User: The target is a recombinase domain-containing protein from the Parcubacteria group.

Target sequence: MYKKPKNDDKYQWTNHVVGKMLYYRISESLVKRVVRFPKRTETGVAPDTIACMQSTGSKNRPSEVWTMYQSIGEKKKKIISAWRYPGVSKVGEPIPIPEEILNELTEL

Starting minibinder: QSYEEELQEFFNRVKSAEGKEKPEKYQKEYEDLRRYFEEQIKKIDPDEAEELRDLIKLLDDFMEEVLSQ

Modelled complex:
């Protein structure tokens, strides 16, 4: 069972991302790993956000895990969203963000 | 060579070997790296030690995930 992450001096967790973490089965530790050790970092789709990813899956079934966050001051990151992409996204193309996440982010 | 860089290199080595080698082959490296971080915690100031404890938690969680596959 995934535990709800607690806010602290380094991470703030939105209600949206908690829901996505449950839906996509993305643990708090995995989010932190992606944010601290990204394979690739892109401009996020919301203002002042950064999207970062790590490769997941296998050679036969490659996939990615993505996290989008906003920096708050020098030390803290507000984790906005997270999702899985069942494939290999290309550098230079728009990030593979699900339409439902885009719609939910614009509701703010 | 920061603690974060050492941890990232370890993660990269394990991920590169997925499907080629059994995860148990990295158990010794994990134990050595973990022991090294624990020893450094004793020598550094409390704020830096707290950062390193966070890295140890990420290391432990990663290994648990890898070994449970």

Model: All structures and binding effects here are computational predictions, not experimental measurements.

User: After E51Y, does the binder attach to the target better than before?

Model: No, it is predicted to attach less well. Glu51, on the binder's third helix, forms salt bridges with target Lys10 and Arg36. Uncharged tyrosine cannot, which may be why the mutant has no reliable pose. The starting design remains the baseline.

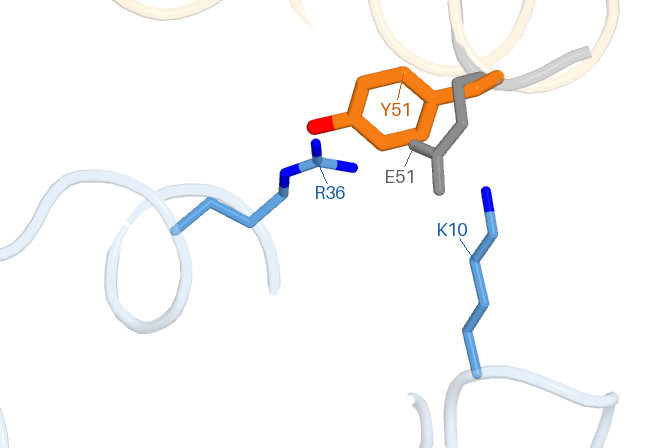
E51Y overlaid on the earlier pose near target Lys10 and Arg36, with the old side chain gray, the new orange and target residues blue. The close-ups each come from a single predicted structure, whose polar contacts are dashed; the description keeps to bonds found in a majority of the models.

User: Is the F11M/P46G/E51D/L58I mutant a weaker or stronger partner?

Model: Much stronger, the predictions suggest, and it becomes the baseline. Where Leu58 touched only target Ser29, branched Ile58 also packs against Lys32, Arg33 and Phe37. Asp51 keeps both salt bridges, first-helix Met11 keeps target Phe37 but loses Arg33, and loop position 46 still makes no lasting contact. Binder Asp54 switches from target Lys10 to Lys32, and binder Gln69 gains a hydrogen bond to the target's Gly57 backbone. Broader packing may help, but no replacement is tested alone.

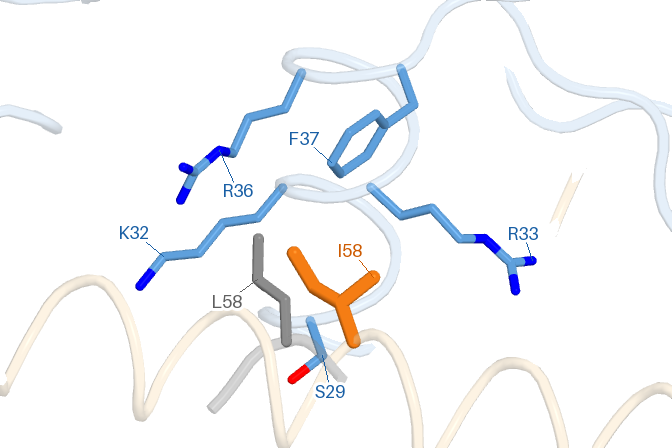
L58I with target Ser29, Lys32, Arg33, Arg36 and Phe37.

User: Does D51R/L55M improve recognition of the target?

Model: No, predicted recognition worsens sharply, with no dependable pose. Arginine puts a positive charge where Asp51 paired with target Lys10 and Arg36, probably repelling them. Methionine also replaces Leu55, which packed against target Arg36 and Phe37, so either could be responsible.

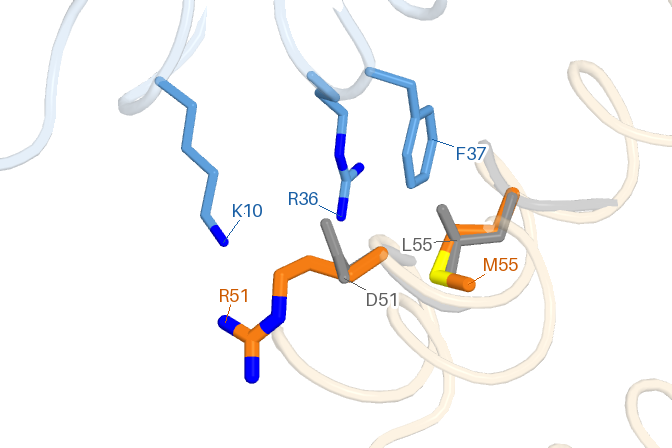
D51R/L55M overlaid on the earlier pose near target Lys10, Arg36 and Phe37.

User: Does L55M alone hurt or help binding?

Model: It hurts predicted binding badly, leaving the pose uncertain. Both side chains are hydrophobic, so leucine's compact, branched shape probably fits target Arg36 and Phe37 better than flexible methionine.

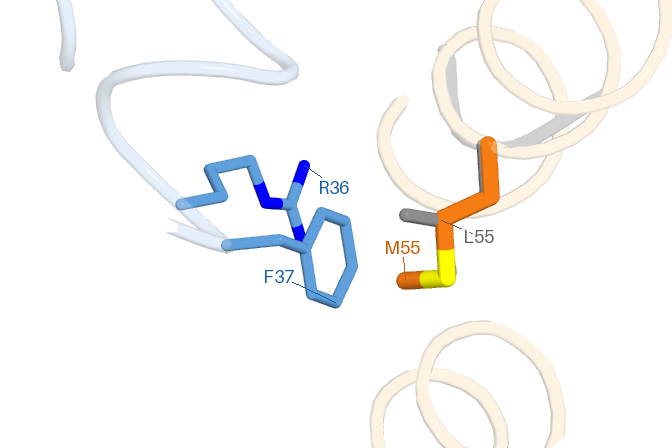
L55M overlaid on the earlier pose near target Arg36 and Phe37.

User: How does L7A/Q8N/L55M/I58M change binding?

Model: It greatly erodes predicted binding. On the first helix, Ala7 loses leucine's contact with target Phe37, while Asn8 still reaches that ring. Met55 loses target Arg36, Met58 trades Ser29 for Arg36, and binder Gln69's hydrogen bond disappears. L55M is already costly alone, so the others' share is unclear.

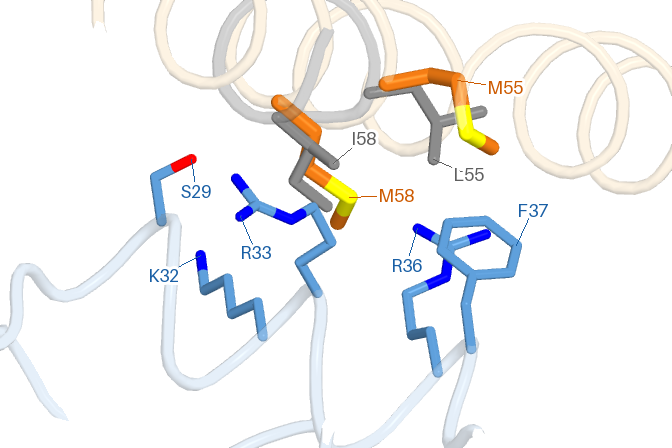
I58M and L55M with target Ser29, Lys32, Arg33, Arg36 and Phe37.

User: Does the binder attach better after E4W?

Model: No, it is expected to attach far less well, and no convincing pose emerges. First-helix Glu4 packs against target Arg36 and Phe37 and forms a salt bridge with that arginine. Tryptophan removes the charge and may be too bulky.

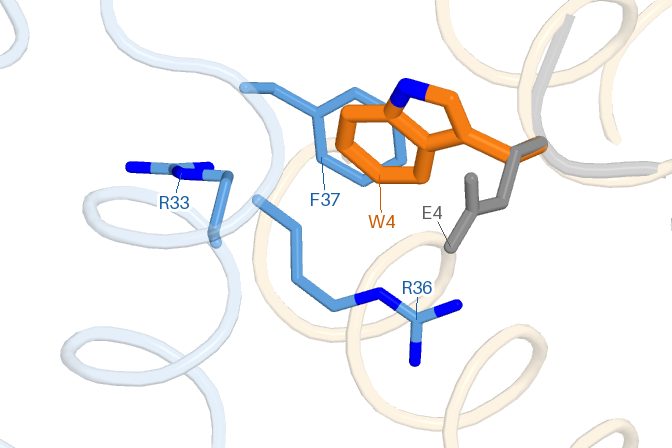
E4W overlaid on the earlier pose near target Arg33, Arg36 and Phe37.

User: Is D51E/L55I/D61Y/F62L a weaker or stronger partner?

Model: Far weaker, by prediction, with no reliable pose. Glu51 worked in the starting design, so suspicion falls more on the other third-helix changes. They reshape Leu55 against target Arg36 and Phe37, remove Asp61's hydrogen bond to target Ser29, and take Phe62's ring off target Arg33.

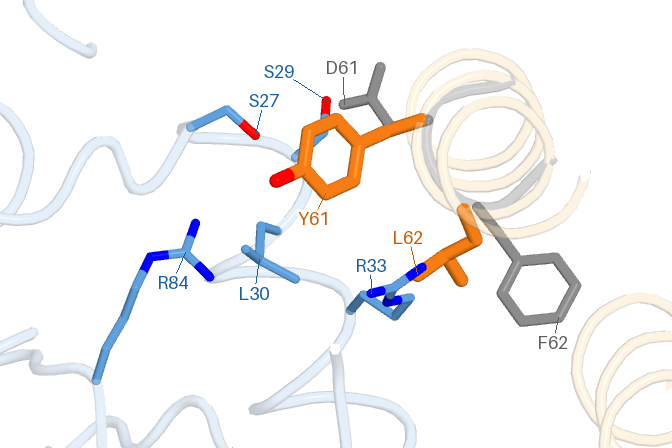
D61Y and F62L overlaid on the earlier pose near target Ser27, Ser29, Leu30, Arg33 and Arg84.

User: Does K15S/I58Q improve recognition?

Model: No, computed recognition falls steeply and the pose is unresolved. Binder Lys15 only grazes target Ser55 and Thr56, whereas Ile58 sits among Ser29, Lys32, Arg33 and Phe37. Putting polar glutamine into that packing is the likelier cause.

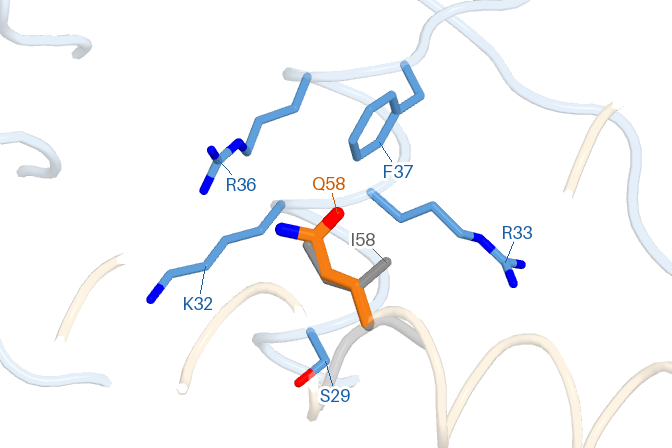
I58Q overlaid on the earlier pose near target Ser29, Lys32, Arg33, Arg36 and Phe37.

User: Does D51H/K57N hurt or help?

Model: It hurts greatly in the model, which cannot place the binder with certainty. Binder Lys57 merely brushes target Ser29, so the loss probably comes from histidine giving up Asp51's salt bridges to target Lys10 and Arg36.

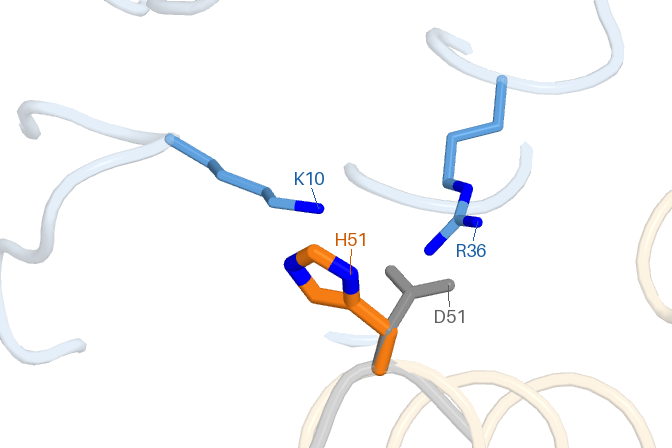
D51H overlaid on the earlier pose near target Lys10 and Arg36.

User: What does D61F/F62L do to binding?

Model: It strongly erodes predicted binding, and the binder docks differently. Asp61 contacted target Ser29 and Phe62 lay against Arg33. Now Phe61 meets target Tyr2 and Leu22, and Leu62 meets Arg25. The original pair seems to help hold the binder in position.

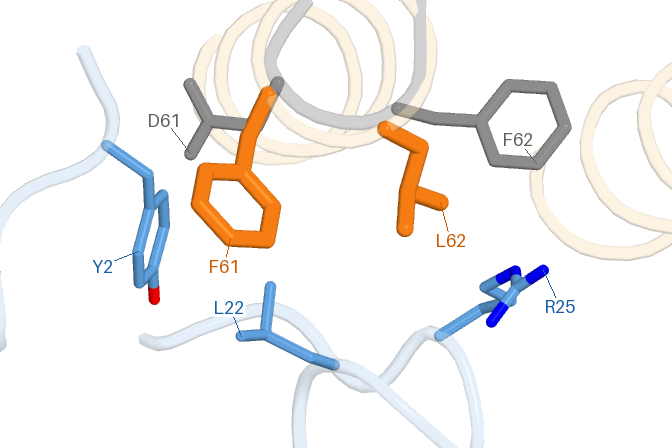
D61F/F62L with target Tyr2, Leu22 and Arg25, the old binder overlaid on the new pose.

User: After E4M/K15M/E65D/Q69N, does it attach better?

Model: No, predicted attachment is much poorer. Met4 keeps the packing but loses the salt bridge to target Arg36, and Met15 makes no lasting contact. Shorter Asp65 still pairs with target Arg33 but loses Thr56, while Asn69 keeps the hydrogen bond to target Gly57. The missing salt bridge may matter, though these modest changes do not fully explain the drop.

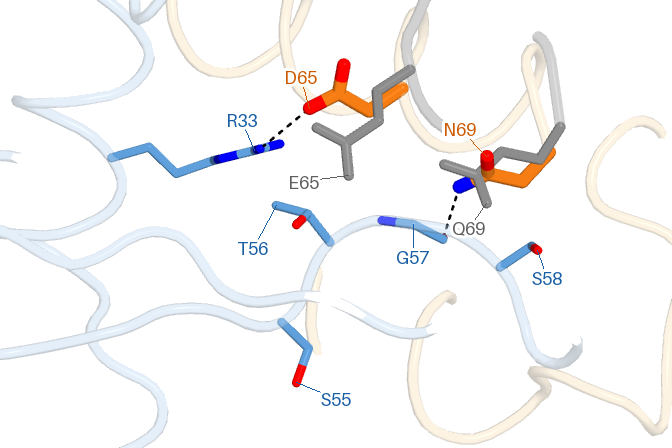
Q69N and E65D with target Arg33, Ser55, Thr56, Gly57 and Ser58.

User: Is the D54E mutant a weaker or stronger partner?

Model: Much stronger, it appears from the predictions, making it the new baseline. Third-helix Asp54 reached only target Lys32. Glu54 forms salt bridges with target Lys10, Lys32 and Arg36, and both packs against and hydrogen-bonds to target Tyr11. One extra methylene apparently carries the same charge into the middle of this positive cluster.

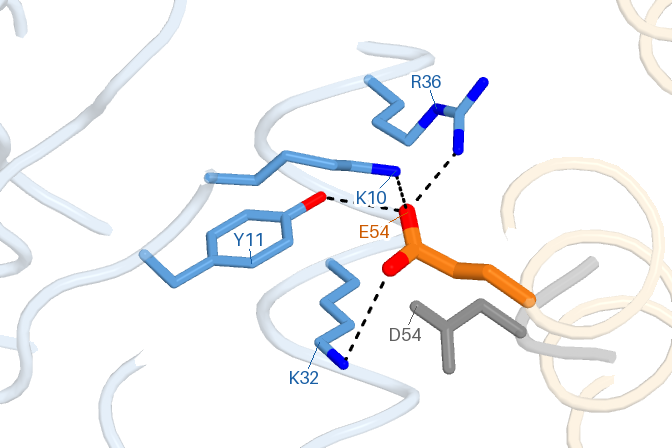
D54E with target Lys10, Tyr11, Lys32 and Arg36.

User: Does Q8Y/M11Y/E54Q/I58D improve recognition?

Model: No, modelled recognition is far worse, without a trustworthy pose. Binder Gln54 cannot make glutamate's salt bridges, and Asp58 puts a charge where isoleucine packed against target Lys32, Arg33 and Phe37. The tyrosines might also crowd Phe37, which binder Gln8 and Met11 touched.

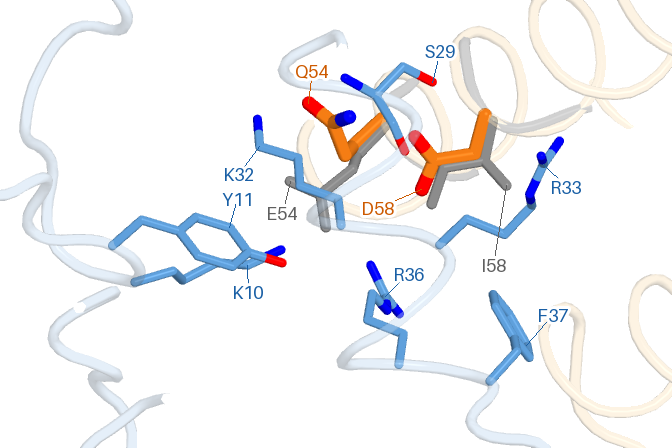
I58D and E54Q overlaid on the earlier pose near target Lys10, Tyr11, Ser29, Lys32, Arg33, Arg36 and Phe37.

User: Does E54Q/I58S hurt or help?

Model: It hurts predicted binding severely, and the pose is uncertain. Glutamine keeps Glu54's length without its charge, and small, polar serine offers little of Ile58's packing surface. Either loss could be responsible.

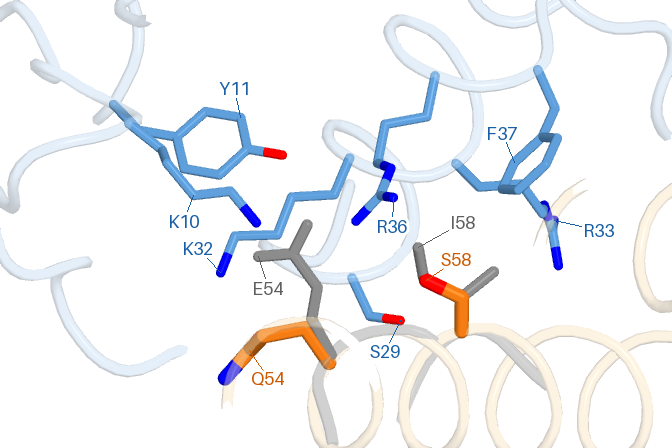
E54Q/I58S overlaid on the earlier pose near target Lys10, Tyr11, Ser29, Lys32, Arg33, Arg36 and Phe37.

User: How does E4Y/M11W/D51Y/I58E change binding?

Model: It sharply erodes computed binding, with no dependable pose. The tyrosines remove two acidic partners of target Arg36. Tryptophan adds bulk where binder Met11 lay against target Arg33 and Phe37, and Glu58 replaces hydrophobic packing with charge. Their effects cannot be separated.

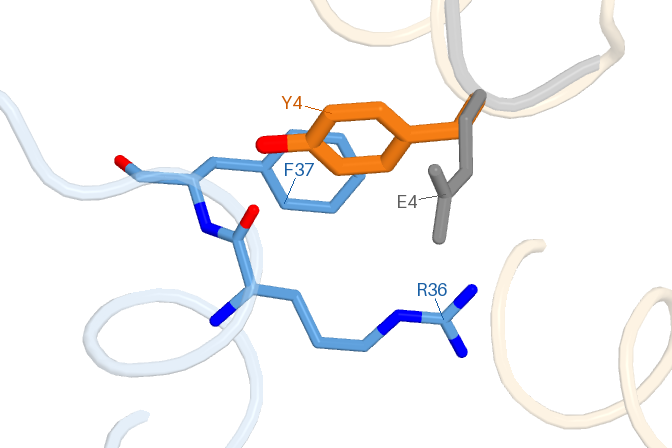
E4Y overlaid on the earlier pose near target Arg36 and Phe37.

User: Does the binder attach better after K15Q/K57A?

Model: Yes, it is predicted to attach better, and this becomes the baseline. Lys15 skimmed target Ser55, Thr56 and Gly57, while Gln15 hydrogen-bonds to target Gln54. Ala57, like the lysine, hardly touches target Ser29. Binder Asp61 gains a hydrogen bond to target Ser27, and binder Gln69 packs against target Gly57. These contacts may all contribute, but neither replacement is isolated.

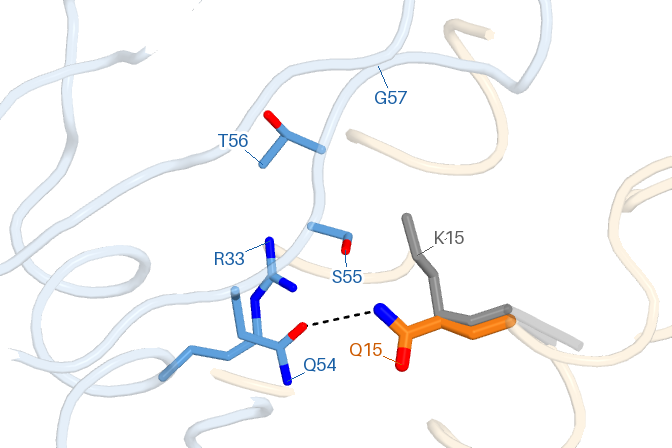
K15Q with target Arg33, Gln54, Ser55, Thr56 and Gly57.

User: Is Q8Y/D51P a weaker or stronger partner?

Model: Much weaker, the model suggests. Tyr8 packs against target Phe37 as glutamine did, but Pro51 loses both salt bridges and only brushes target Lys10. Binder Leu55 also loses target Arg36. The missing charge is the likely cause, and proline may disturb the helix too.

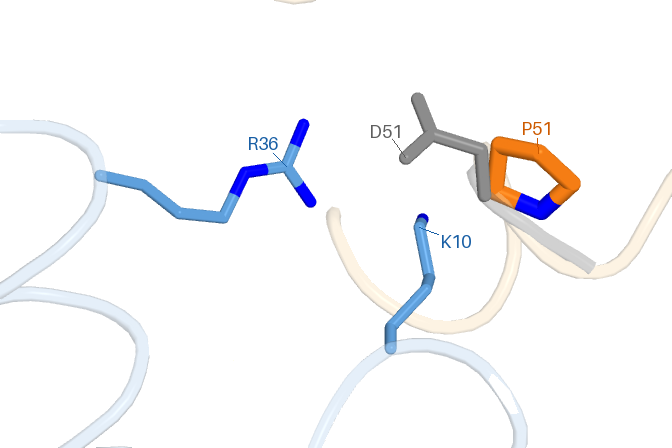
D51P with target Lys10 and Arg36.

User: Does E65L improve recognition?

Model: No, predicted recognition is about the same, so the baseline stays. Glu65 forms a salt bridge with target Arg33 and touches Thr56, while Leu65 packs against target Leu30 instead. The hydrophobic contact may offset the lost charge pair.

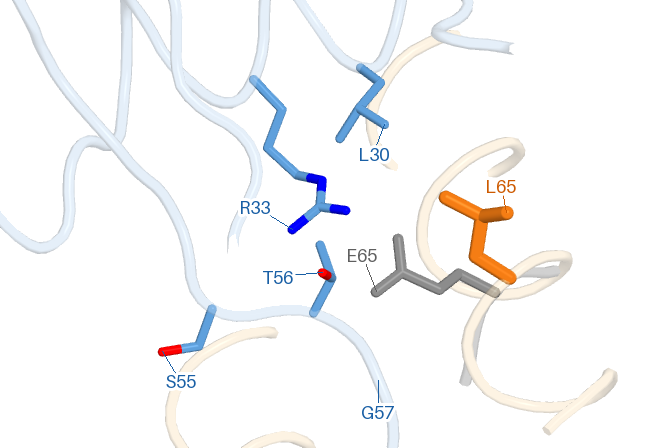
E65L with target Leu30, Arg33, Ser55, Thr56 and Gly57.

User: Does Q15R hurt or help?

Model: Neither, by prediction, and the baseline stays. Arg15 gives up the hydrogen bond to target Gln54 and brings a like charge near target Arg33. Binder Asp61 gains a salt bridge to Arg33, perhaps compensating, while binder Gln69 loses its packing on target Gly57. Glutamine's hydrogen bond therefore seems dispensable.

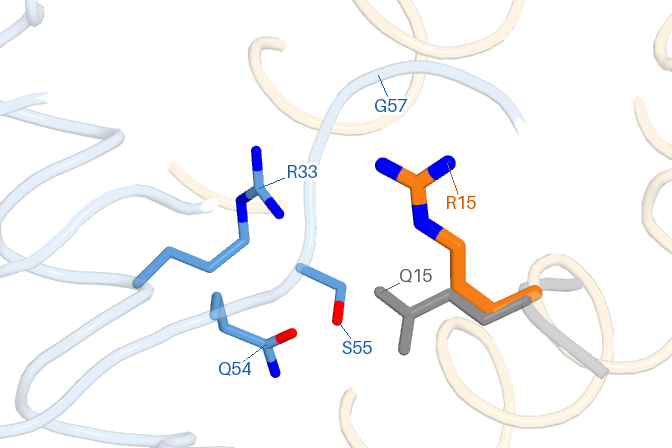
Q15R with target Arg33, Gln54, Ser55 and Gly57.

User: Which design is best overall, and what does this target want?

Model: The best carries F11M/K15Q/P46G/E51D/D54E/K57A/L58I. It is predicted to bind far better than the start, with a confidently modelled interface.

Final sequence: QSYEEELQEFMNRVQSAEGKEKPEKYQKEYEDLRRYFEEQIKKIDGDEAEDLRELIAILDDFMEEVLSQ

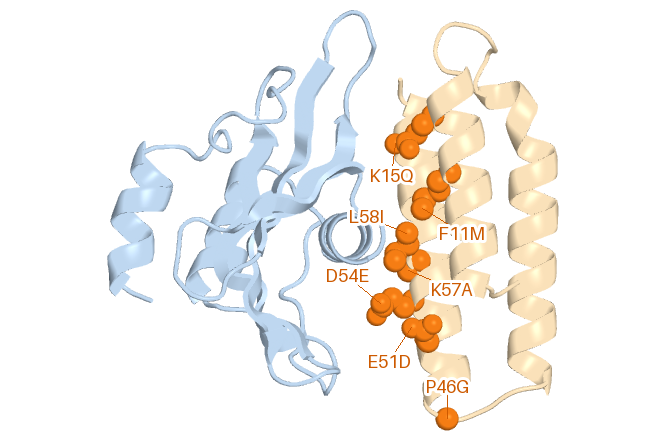
The final complex, with the target pale blue, the binder pale orange and the changed side chains as orange spheres.

The predictions favor acidic side chains facing target Lys10, Lys32 and Arg36: binder Glu4, an acid at 51, and especially the longer glutamate at 54. Beside them, they favor hydrophobic packing around target Phe37 and the stalks of Arg33 and Arg36, supplied by binder Leu7, Met11, Leu55, Ile58 and Phe62. Binder Asp61 adds polar contact near target Ser27 and Ser29, while positions 15 and 65 tolerate some variation.

They disfavor tryptophan at 4, tyrosine at 51 and methionine at 55. On the evidence of combined replacements, they also argue against other non-acidic residues at 51, neutralizing 54, polar residues at 58, and replacing Asp61 and Phe62 together.